A lone tryptophan stood out in the binding site, on a helical surface where nonpolar side chains lay among charged and polar ones. The target was a bacterial RNA polymerase sigma-70 factor of the ECF subfamily, and the binder was a nanobody (VHH).

Target sequence: MDRGFFIAQVEAGSDMMYRVAWSILQNDADVQDALQDTVLKAWEKRDRLREEKYFRTWITRILINTCYDTRKKRRPVVSLEKIPAQVPASVPDPDLALALEALPDTLRLPLVLCYSEGMSYEEAAEVLRVPLTTLRGRLHRGKGELRKELNAE

Starting nanobody: QVQLVESGGGVVQPGRSLRLSCAASGFTLSGALNGWYRQAPGKQRELVASIASRGGSTNYADSVKGRFTISRDNSKNTMYLQMNSLKPEDTAVYYCATFLWNPGIGRFVDHWGQGTQVTVSS

Predicted complex (target, then binder):
């Protein structure tokens, strides 16, 4: 894969990558580390991408895995530093953001990918490595749990 | 602020060697995707060599494989291009570049040095 194409694609995807990483890590320093690590990993694996048109879903999958690796290492220590000082400007309603935080990743990520980042169900299923039927089930359950969180006091 | 300063260019005879240096400030080279580029008169800028910060893997243009070596000294925050067996075709302005997340603007950004001239003439 040509470096010029890679750079252009990563630059274009910067906002999406930040928002997806934030939805998992909820810590700006962790997000920045994960973003940089994702770009380095993606560059090393660039020849594994068979078709350039799948770049967005391909790099998003690397990002999610990188975020999970980061979270495993920091979960017990970082919980005392959990202050959402820099929520991205594109985050919708603050009540919605808090409700999404309450959901497990299996329900939160489908909602973020499809409704926040505008991925098709097929794209989100590919990113998350699940069958389309599983993705649809998670979206249905996720919307239900989100409604409960928004109605809770 | 991110800055890249190239040095080590000059005029040399074919078959000789030069070592280019790229001193970085405002960020750590080991945390970025770095490379050397060149632009000959009337031609597009082309990748010469790149070095990934994790694992240290390198990549070279076919025209320079076996002759050029990219390396990094993290203690000096400096990247190098060792250019051996220079040919007239290697005549160009050489640039170092880095690609990293810029928190000030919330985007990944490609940064370039001002370049250093390498001239190989008989």
């Amino acid at each position: 894969m040509d470096r010029g194409f890679f750079i252009a694609q990563v630059e274009a995807g910067s906002d999406m990558m930040y928002r997806v990483a934030w939805s998992i890590l909820q810590n700006d320093a962790d997000v920045q580390d994960a973003l940089q690590d994702t770009v380095l990993k993606a560059w090393e694996k660039r020849d594994r991408l068979r078709e350039e048109k799948y770049f967005r879903t391909w790099i998003t999958r690397i990002l999610i895995n990188t975020c999970y690796d980061t979270r495993k290492k920091r979960r017990p220590v970082v919980s005392l530093e959990k202050i959402p000082a820099q929520v991205p400007a594109s985050v919708p309603d603050p009540d919605l953001a808090l409700a999404l935080e309450a959901l497990p990743d299996t329900l939160r990520l489908p909602l973020v990918l499809c409704y926040s980042e505008g991925m098709s169900y097929e794209e989100a299923a590919e990113v998350l490595r699940v069958p389309l039927t599983t993705l649809r089930g998670r979206l249905h359950r996720g919307k239900g749990e989100l409604r409960k969180e928004l109605n809770a006091e | 602020q991110v800055q890249l300063v190239e040095s080590g260019g000059g005029v040399v005879q074919p078959g000789r060697s030069l070592r280019l240096s790229c001193a970085a400030s405002g960020f750590t080279l080991s945390g970025a995707l770095n490379g050397w580029y060149r632009q000959a008169p009337g031609k597009q800028r082309e990748l010469v060599a790149s070095i990934a910060s994790r694992g240290g893997s390198t990549n070279y243009a076919d025209s320079v494989k076996g002759r050029f070596t990219i390396s990094r000294d993290n203690s000096k925050n400096t990247m190098y291009l060792q250019m051996n067996s220079l040919k007239p075709e290697d005549t160009a302005v050489y640039y170092c570049a880095t690609f990293l997340w810029n928190p000030g603007i919330g985007r990944f950004v490609d940064h370039w040095g001002q370049g250093t001239q390498v001239t190989v003439s008989s």

Nothing here was measured: the structures were predicted, and the effect of each replacement was inferred from how the model rated the interface. Residues are numbered sequentially along each chain, without an antibody numbering scheme.

The starting nanobody reached the target with all three binding loops (CDR1, CDR2 and CDR3), while its framework residue Tyr37 formed a hydrogen bond with the target's Arg3. This design served as the first running best.

## Candidate 1: F99W

The nanobody's Phe99, in CDR3, rested against the target's Ile7, Val10, Glu11 and Val39. With tryptophan in its place, the candidate ranked far worse than the start. The model could no longer place the nanobody with confidence, which suggested that this mostly nonpolar patch had little room for a larger ring system.

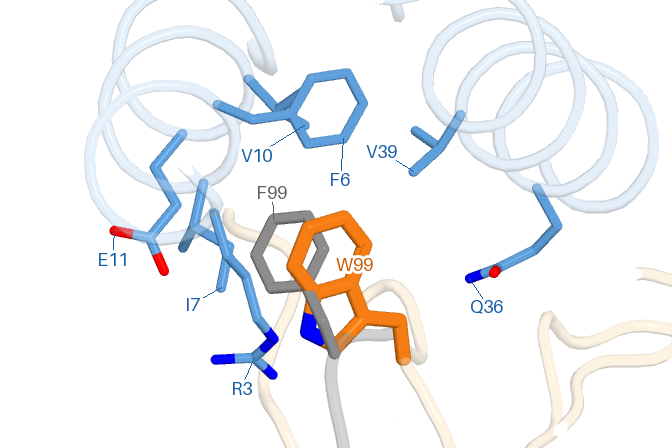
F99W beside target residues including Ile7, Val10 and Val39, with the old side chain in gray, the new one in orange and the target's residues in blue. The close-ups each come from a single predicted structure, whose polar contacts are dashed; the text follows the consensus of the predictions, so the two can differ.

## Candidate 2: S53G

This replacement removed the side chain of Ser53 in CDR2, which lay against the target's Leu40. The candidate came out far ahead in the prediction and became the running best.

Gly53 only grazed the target's Leu40 and Glu44. Elsewhere, the nanobody's Leu47 settled against target Arg3 and its Leu100 against target Gln36, while its Asp110 came near the similarly charged target Glu11. Removing a polar group beside a leucine, or freeing the backbone, may have let the whole nanobody sit more comfortably.

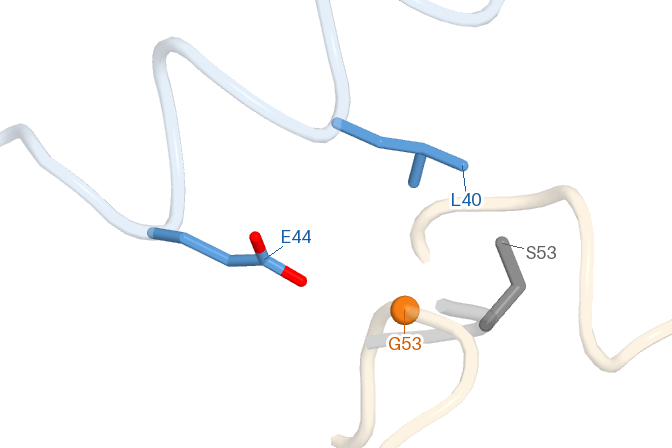
S53G with the target's Leu40 and Glu44.

## Candidate 3: W101S

Serine replaced Trp101 of CDR3, which touched the target's Ser14, Tyr18, Gln32 and Leu35 and made a backbone hydrogen bond to its Gln36. By the model, this candidate was less likely to bind than the running best. The nanobody adopted a different pose, with Ser101 just brushing Gln36. A small hydroxyl side chain probably could not stand in for a broad indole ring spanning two stretches of helix.

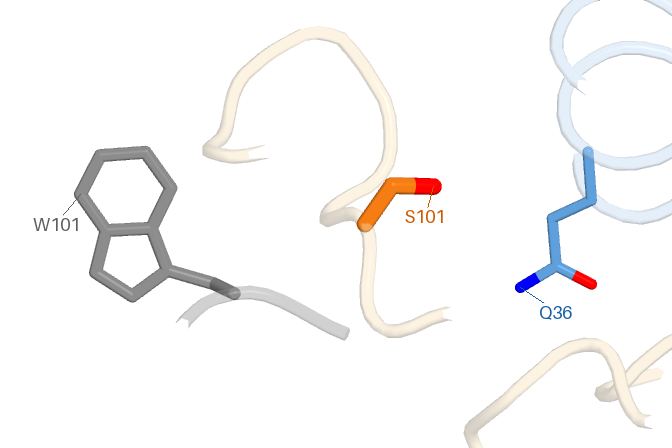
W101S near the target's Gln36, with the old binder laid onto the new pose.

## Candidate 4: L33T

Leu33 in CDR1, here changed to threonine, leaned on two aromatic residues of the target, Phe6 and Trp43. The candidate fell far behind in the prediction, and no reliable pose emerged. Threonine is shorter, more polar and branched close to the backbone, so it likely covered those rings poorly.

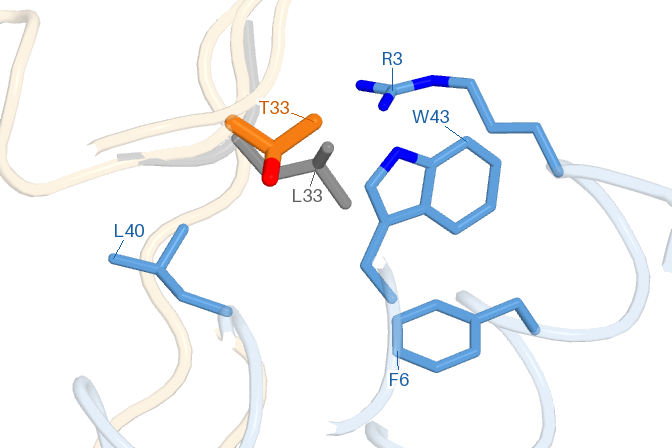
L33T laid onto the earlier design's pose, with the target's Arg3, Phe6, Leu40 and Trp43.

## Candidate 5: L33R

The same leucine against the target's Phe6 and Trp43 was next exchanged for arginine. This ranked far worse than the running best, leaving the model unsure where the nanobody belonged. Arginine can stack on aromatic rings, but here it would have brought a long, positive side chain near the target's Arg3 and Arg46. Together, the two replacements suggested a preference for a medium-sized nonpolar residue.

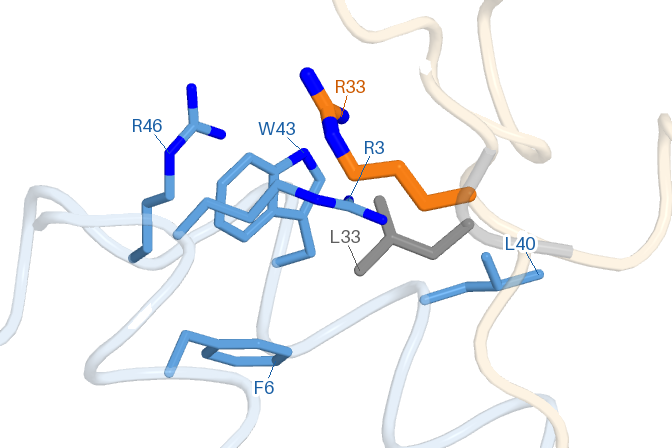
L33R laid onto the earlier design's pose, among target residues including Arg3, Phe6, Trp43 and Arg46.

## Candidate 6: L100N

Asparagine took the place of Leu100, a CDR3 residue lying against the target's Gln36. The model judged binding far less likely and found no dependable arrangement of the two proteins. Two amides can hydrogen-bond in principle, but only with suitable geometry. Leucine's nonpolar bulk may have mattered more, either against Gln36 or in supporting the loop.

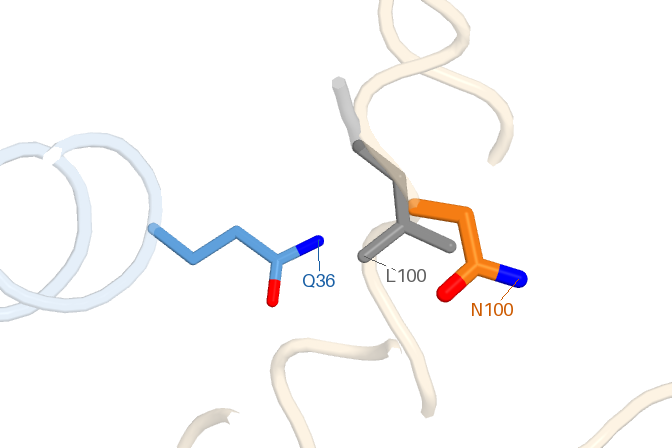
L100N beside the target's Gln36.

## Candidate 7: N102D

Asn102 in CDR3 had no consistent contact with the target, and aspartate gave it a negative charge with little change of shape. The candidate ranked about level with the running best and was not kept.

Asp102 also stayed off the interface. The nanobody gained a backbone hydrogen bond from Gly31 to target Gln36 and a contact between Phe108 and target Ser14, while Leu100 lost its contact with Gln36. The new charge was probably tolerated because it had no close neighbor on the target.

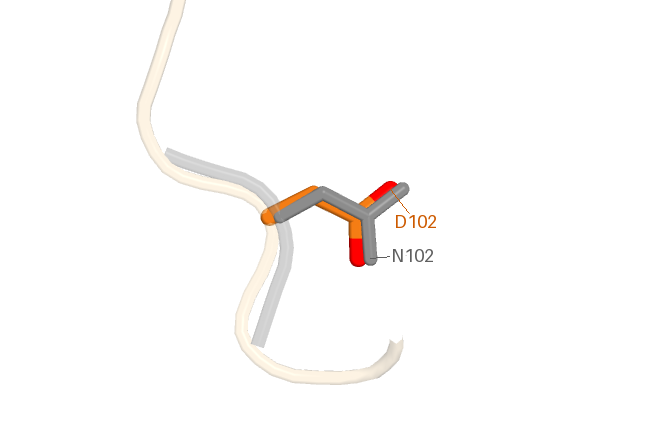
N102D, with no target residue close enough to be drawn.

## Candidate 8: V109L

Val109 of CDR3, which only skimmed the target's Glu11, was enlarged to leucine. The prediction put the candidate neither ahead nor behind, so valine stayed. Leu109 touched Glu11 just as lightly, suggesting that the extra carbon found little to fill. The close approach of the nanobody's Asp110 to Glu11 disappeared, without evident benefit.

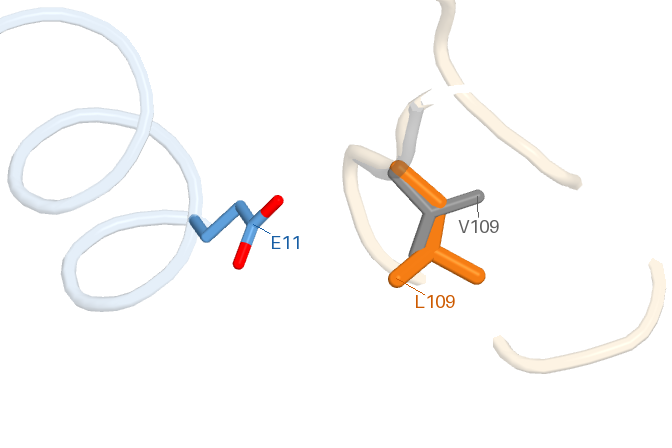
V109L next to the target's Glu11.

## Candidate 9: D110E

The nanobody's Asp110, in CDR3, held its negative charge near the target's Glu11, and glutamate lengthened that side chain by one carbon. The candidate ranked better, and D110E joined S53G in the running best.

Glu110 lightly touched the target's Arg3 and Ile7 and no longer crowded Glu11. The nanobody's Gly31 gained a backbone hydrogen bond to target Gln36, Phe108 met target Ser14, and Leu100 left Gln36. Extra reach may have eased the repulsion, although similar contact changes had brought no gain in candidates 7 and 8, so they did not fully explain the result.

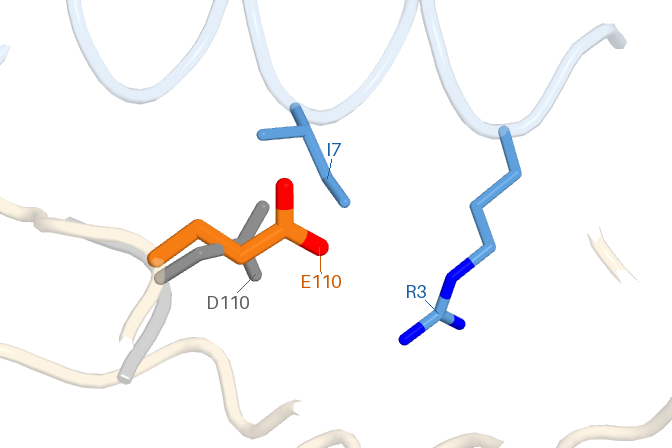
D110E with the target's Arg3 and Ile7.

## Candidate 10: E110P

Proline replaced the new Glu110, which had glancing contacts with the target's Arg3 and Ile7. This candidate came out far behind, with no trustworthy pose in the prediction. Losing such light contacts seemed too small a cause. More plausibly, proline's rigid ring and missing backbone NH disturbed the shape of CDR3.

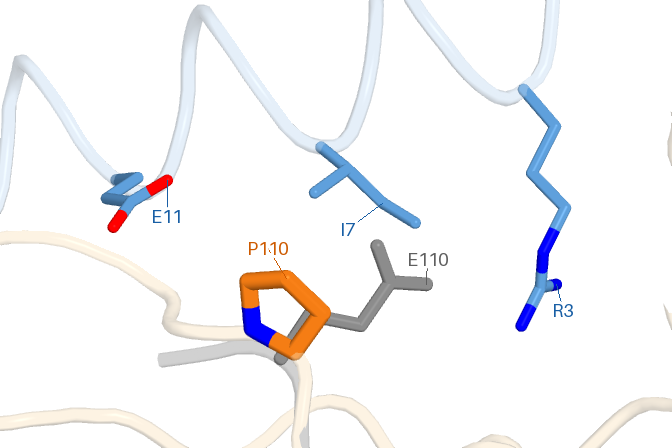
E110P laid onto the earlier design's pose, with the target's Arg3, Ile7 and Glu11.

## Candidate 11: G106R

Gly106 in CDR3 sat just within reach of the target's Ser14 and Asp15. Changing it to arginine made the nanobody far less likely to bind, by the model.

Locally the new contacts looked attractive: Arg106 lay against the target's Ser14 and Tyr18 and formed a salt bridge with Asp15, while the nanobody's Trp101 added a contact with target Gln36. However, the nanobody's Leu33 and Leu47 both lost target Arg3, and its Phe99 lost target Val10. Fitting a large residue at one end of the site may have pried the other end loose.

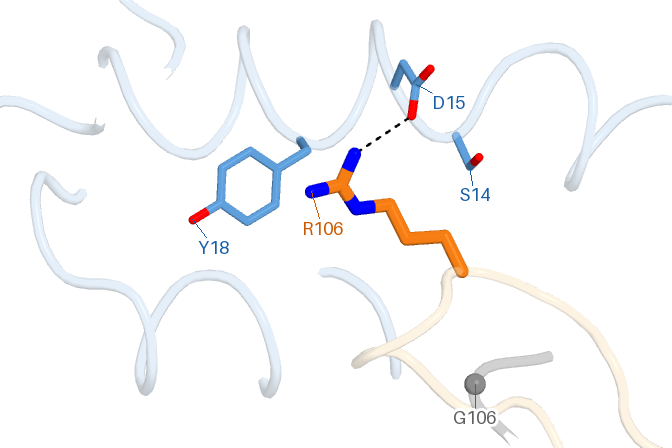
G106R with the target's Ser14, Asp15 and Tyr18, the old binder laid onto the new pose.

## Candidate 12: G35A

Alanine added a methyl group to Gly35, a CDR1 residue in faint contact with the target's Arg3. The candidate ranked far worse, and the model could not settle on a complex. That faint contact offered little explanation. There may have been no space for a side chain, whether toward Arg3 or within the nanobody itself.

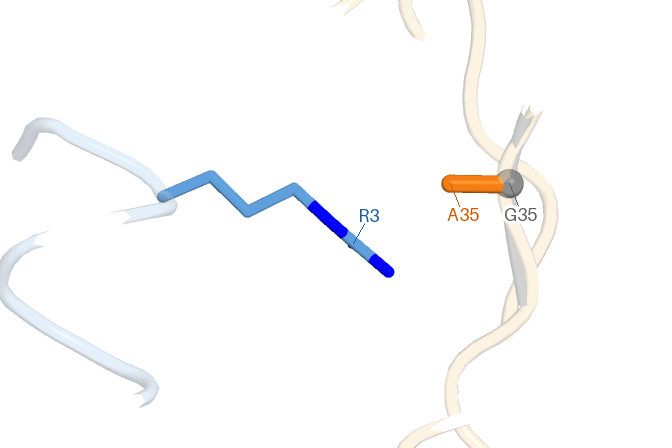
G35A laid onto the earlier design's pose, beside the target's Arg3.

## Candidate 13: A32G

Ala32 in CDR1, which brushed the target's Gln36 and Leu40, was trimmed to glycine. Predicted binding was about as likely as before, and the replacement was not carried forward. Gly32 kept only a light touch on Leu40, while the nanobody's Pro103 came against target Gln32. The methyl group apparently contributed little.

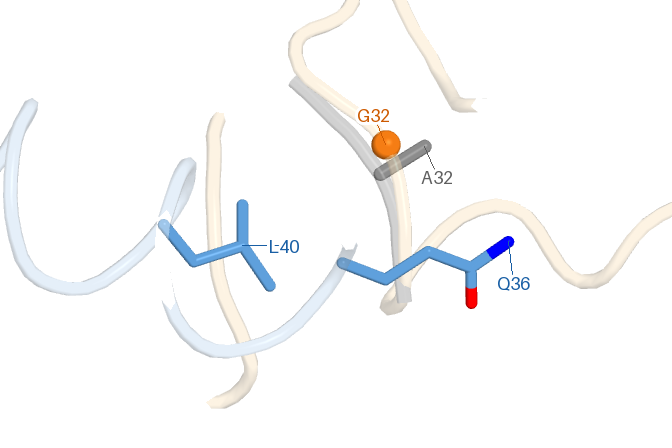
A32G with the target's Gln36 and Leu40.

## Candidate 14: E110Q

The nanobody's Glu110, still grazing the target's Arg3 and Ile7, was exchanged for glutamine, its neutral counterpart. The candidate came out ahead in the prediction and took over as the running best.

Gln110 retained only a slight contact with Ile7, so no new bond accounted for the gain. With the target's nonpolar Ile7 and acidic Glu11 nearby, an uncharged side chain was perhaps easier to accommodate, even with the positive Arg3 in the neighborhood.

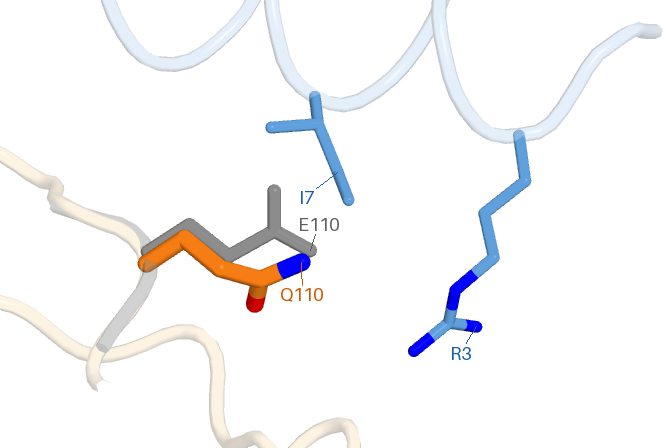
E110Q near the target's Arg3 and Ile7.

## Candidate 15: F99Y

Tyrosine added a hydroxyl to the nanobody's Phe99, which now sat against the target's Ile7, Val10 and Val39 and made a backbone hydrogen bond to its Gln36. The result ranked far worse than the running best.

Tyr99 preserved all those contacts. The nanobody's Pro103 gained a contact with target Gln32, while its Arg107 lost a hydrogen bond to the backbone of target Glu11. These changes seemed modest for so large a drop. Burying a hydroxyl in a snug nonpolar space may have been costly, consistent with the lack of room suggested by F99W.

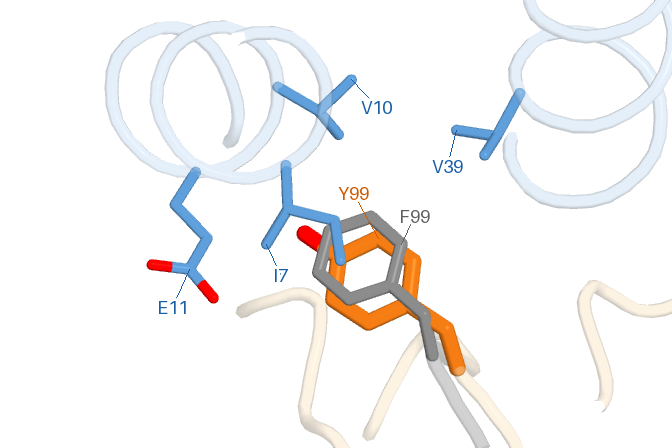
F99Y among the target's Ile7, Val10, Glu11 and Val39.

## Candidate 16: W101T

Threonine replaced the nanobody's Trp101, which still spanned the target's Ser14, Tyr18, Gln32 and Leu35 and bonded through its backbone to Gln36. The prediction placed this candidate far behind the running best.

The pose shifted, and Thr101 formed a hydrogen bond with Gln32. Meanwhile, the nanobody's Phe99 lost its backbone hydrogen bond to target Gln36, and its Arg107 lost the bond to the backbone of target Glu11. As with serine, a small polar residue seemed unable to hold the nanobody where the large ring had.

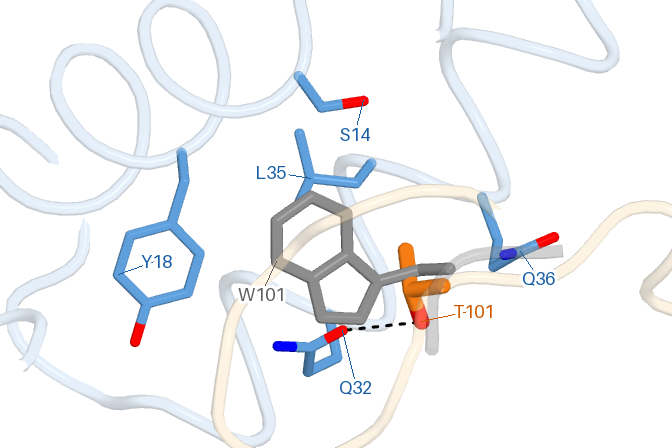
W101T with the target's Ser14, Tyr18, Gln32, Leu35 and Gln36.

## The final design and what the target favored

Candidate 14 was the overall best. It differed from the start by S53G+D110Q, ranked far better than that design, and had a confidently predicted interface.

Final nanobody: QVQLVESGGGVVQPGRSLRLSCAASGFTLSGALNGWYRQAPGKQRELVASIAGRGGSTNYADSVKGRFTISRDNSKNTMYLQMNSLKPEDTAVYYCATFLWNPGIGRFVQHWGQGTQVTVSS

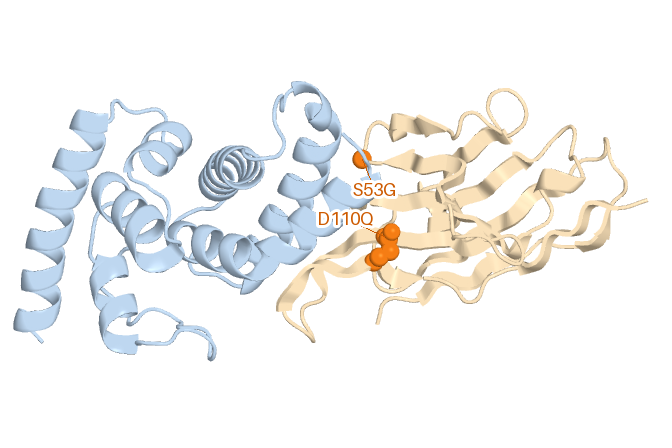
The whole final complex, with the target in pale blue, the binder in pale orange and the side chains that differ from the start as orange spheres.

The predictions favored a closely fitted nonpolar core: the nanobody's Leu33 against target Arg3, Phe6 and Trp43, its Phe99 against target Ile7, Val10 and Val39, its Leu100 beside target Gln36, and its Trp101 across target Ser14, Tyr18, Gln32 and Leu35. Backbone hydrogen bonds from the nanobody's Gly31, Phe99 and Trp101 converged on Gln36.

Other nanobody residues shared the interface but were never varied. Phe108 covered the target's Val10, Met17, Leu35 and Val39, Tyr37 and Leu47 held the target's Arg3, and Arg107 paired with the target's Glu11.

Around that core, the model preferred glycine at nanobody positions 35, 53 and 106 and a neutral, flexible glutamine at 110, and it was indifferent to the modest replacements at 32, 102 and 109. It disfavored larger or more polar rings at 99, small polar residues at 101, polar or charged substitutes for the leucines at 33 and 100, proline at 110, and arginine at 106, even though that arginine supplied a new salt bridge.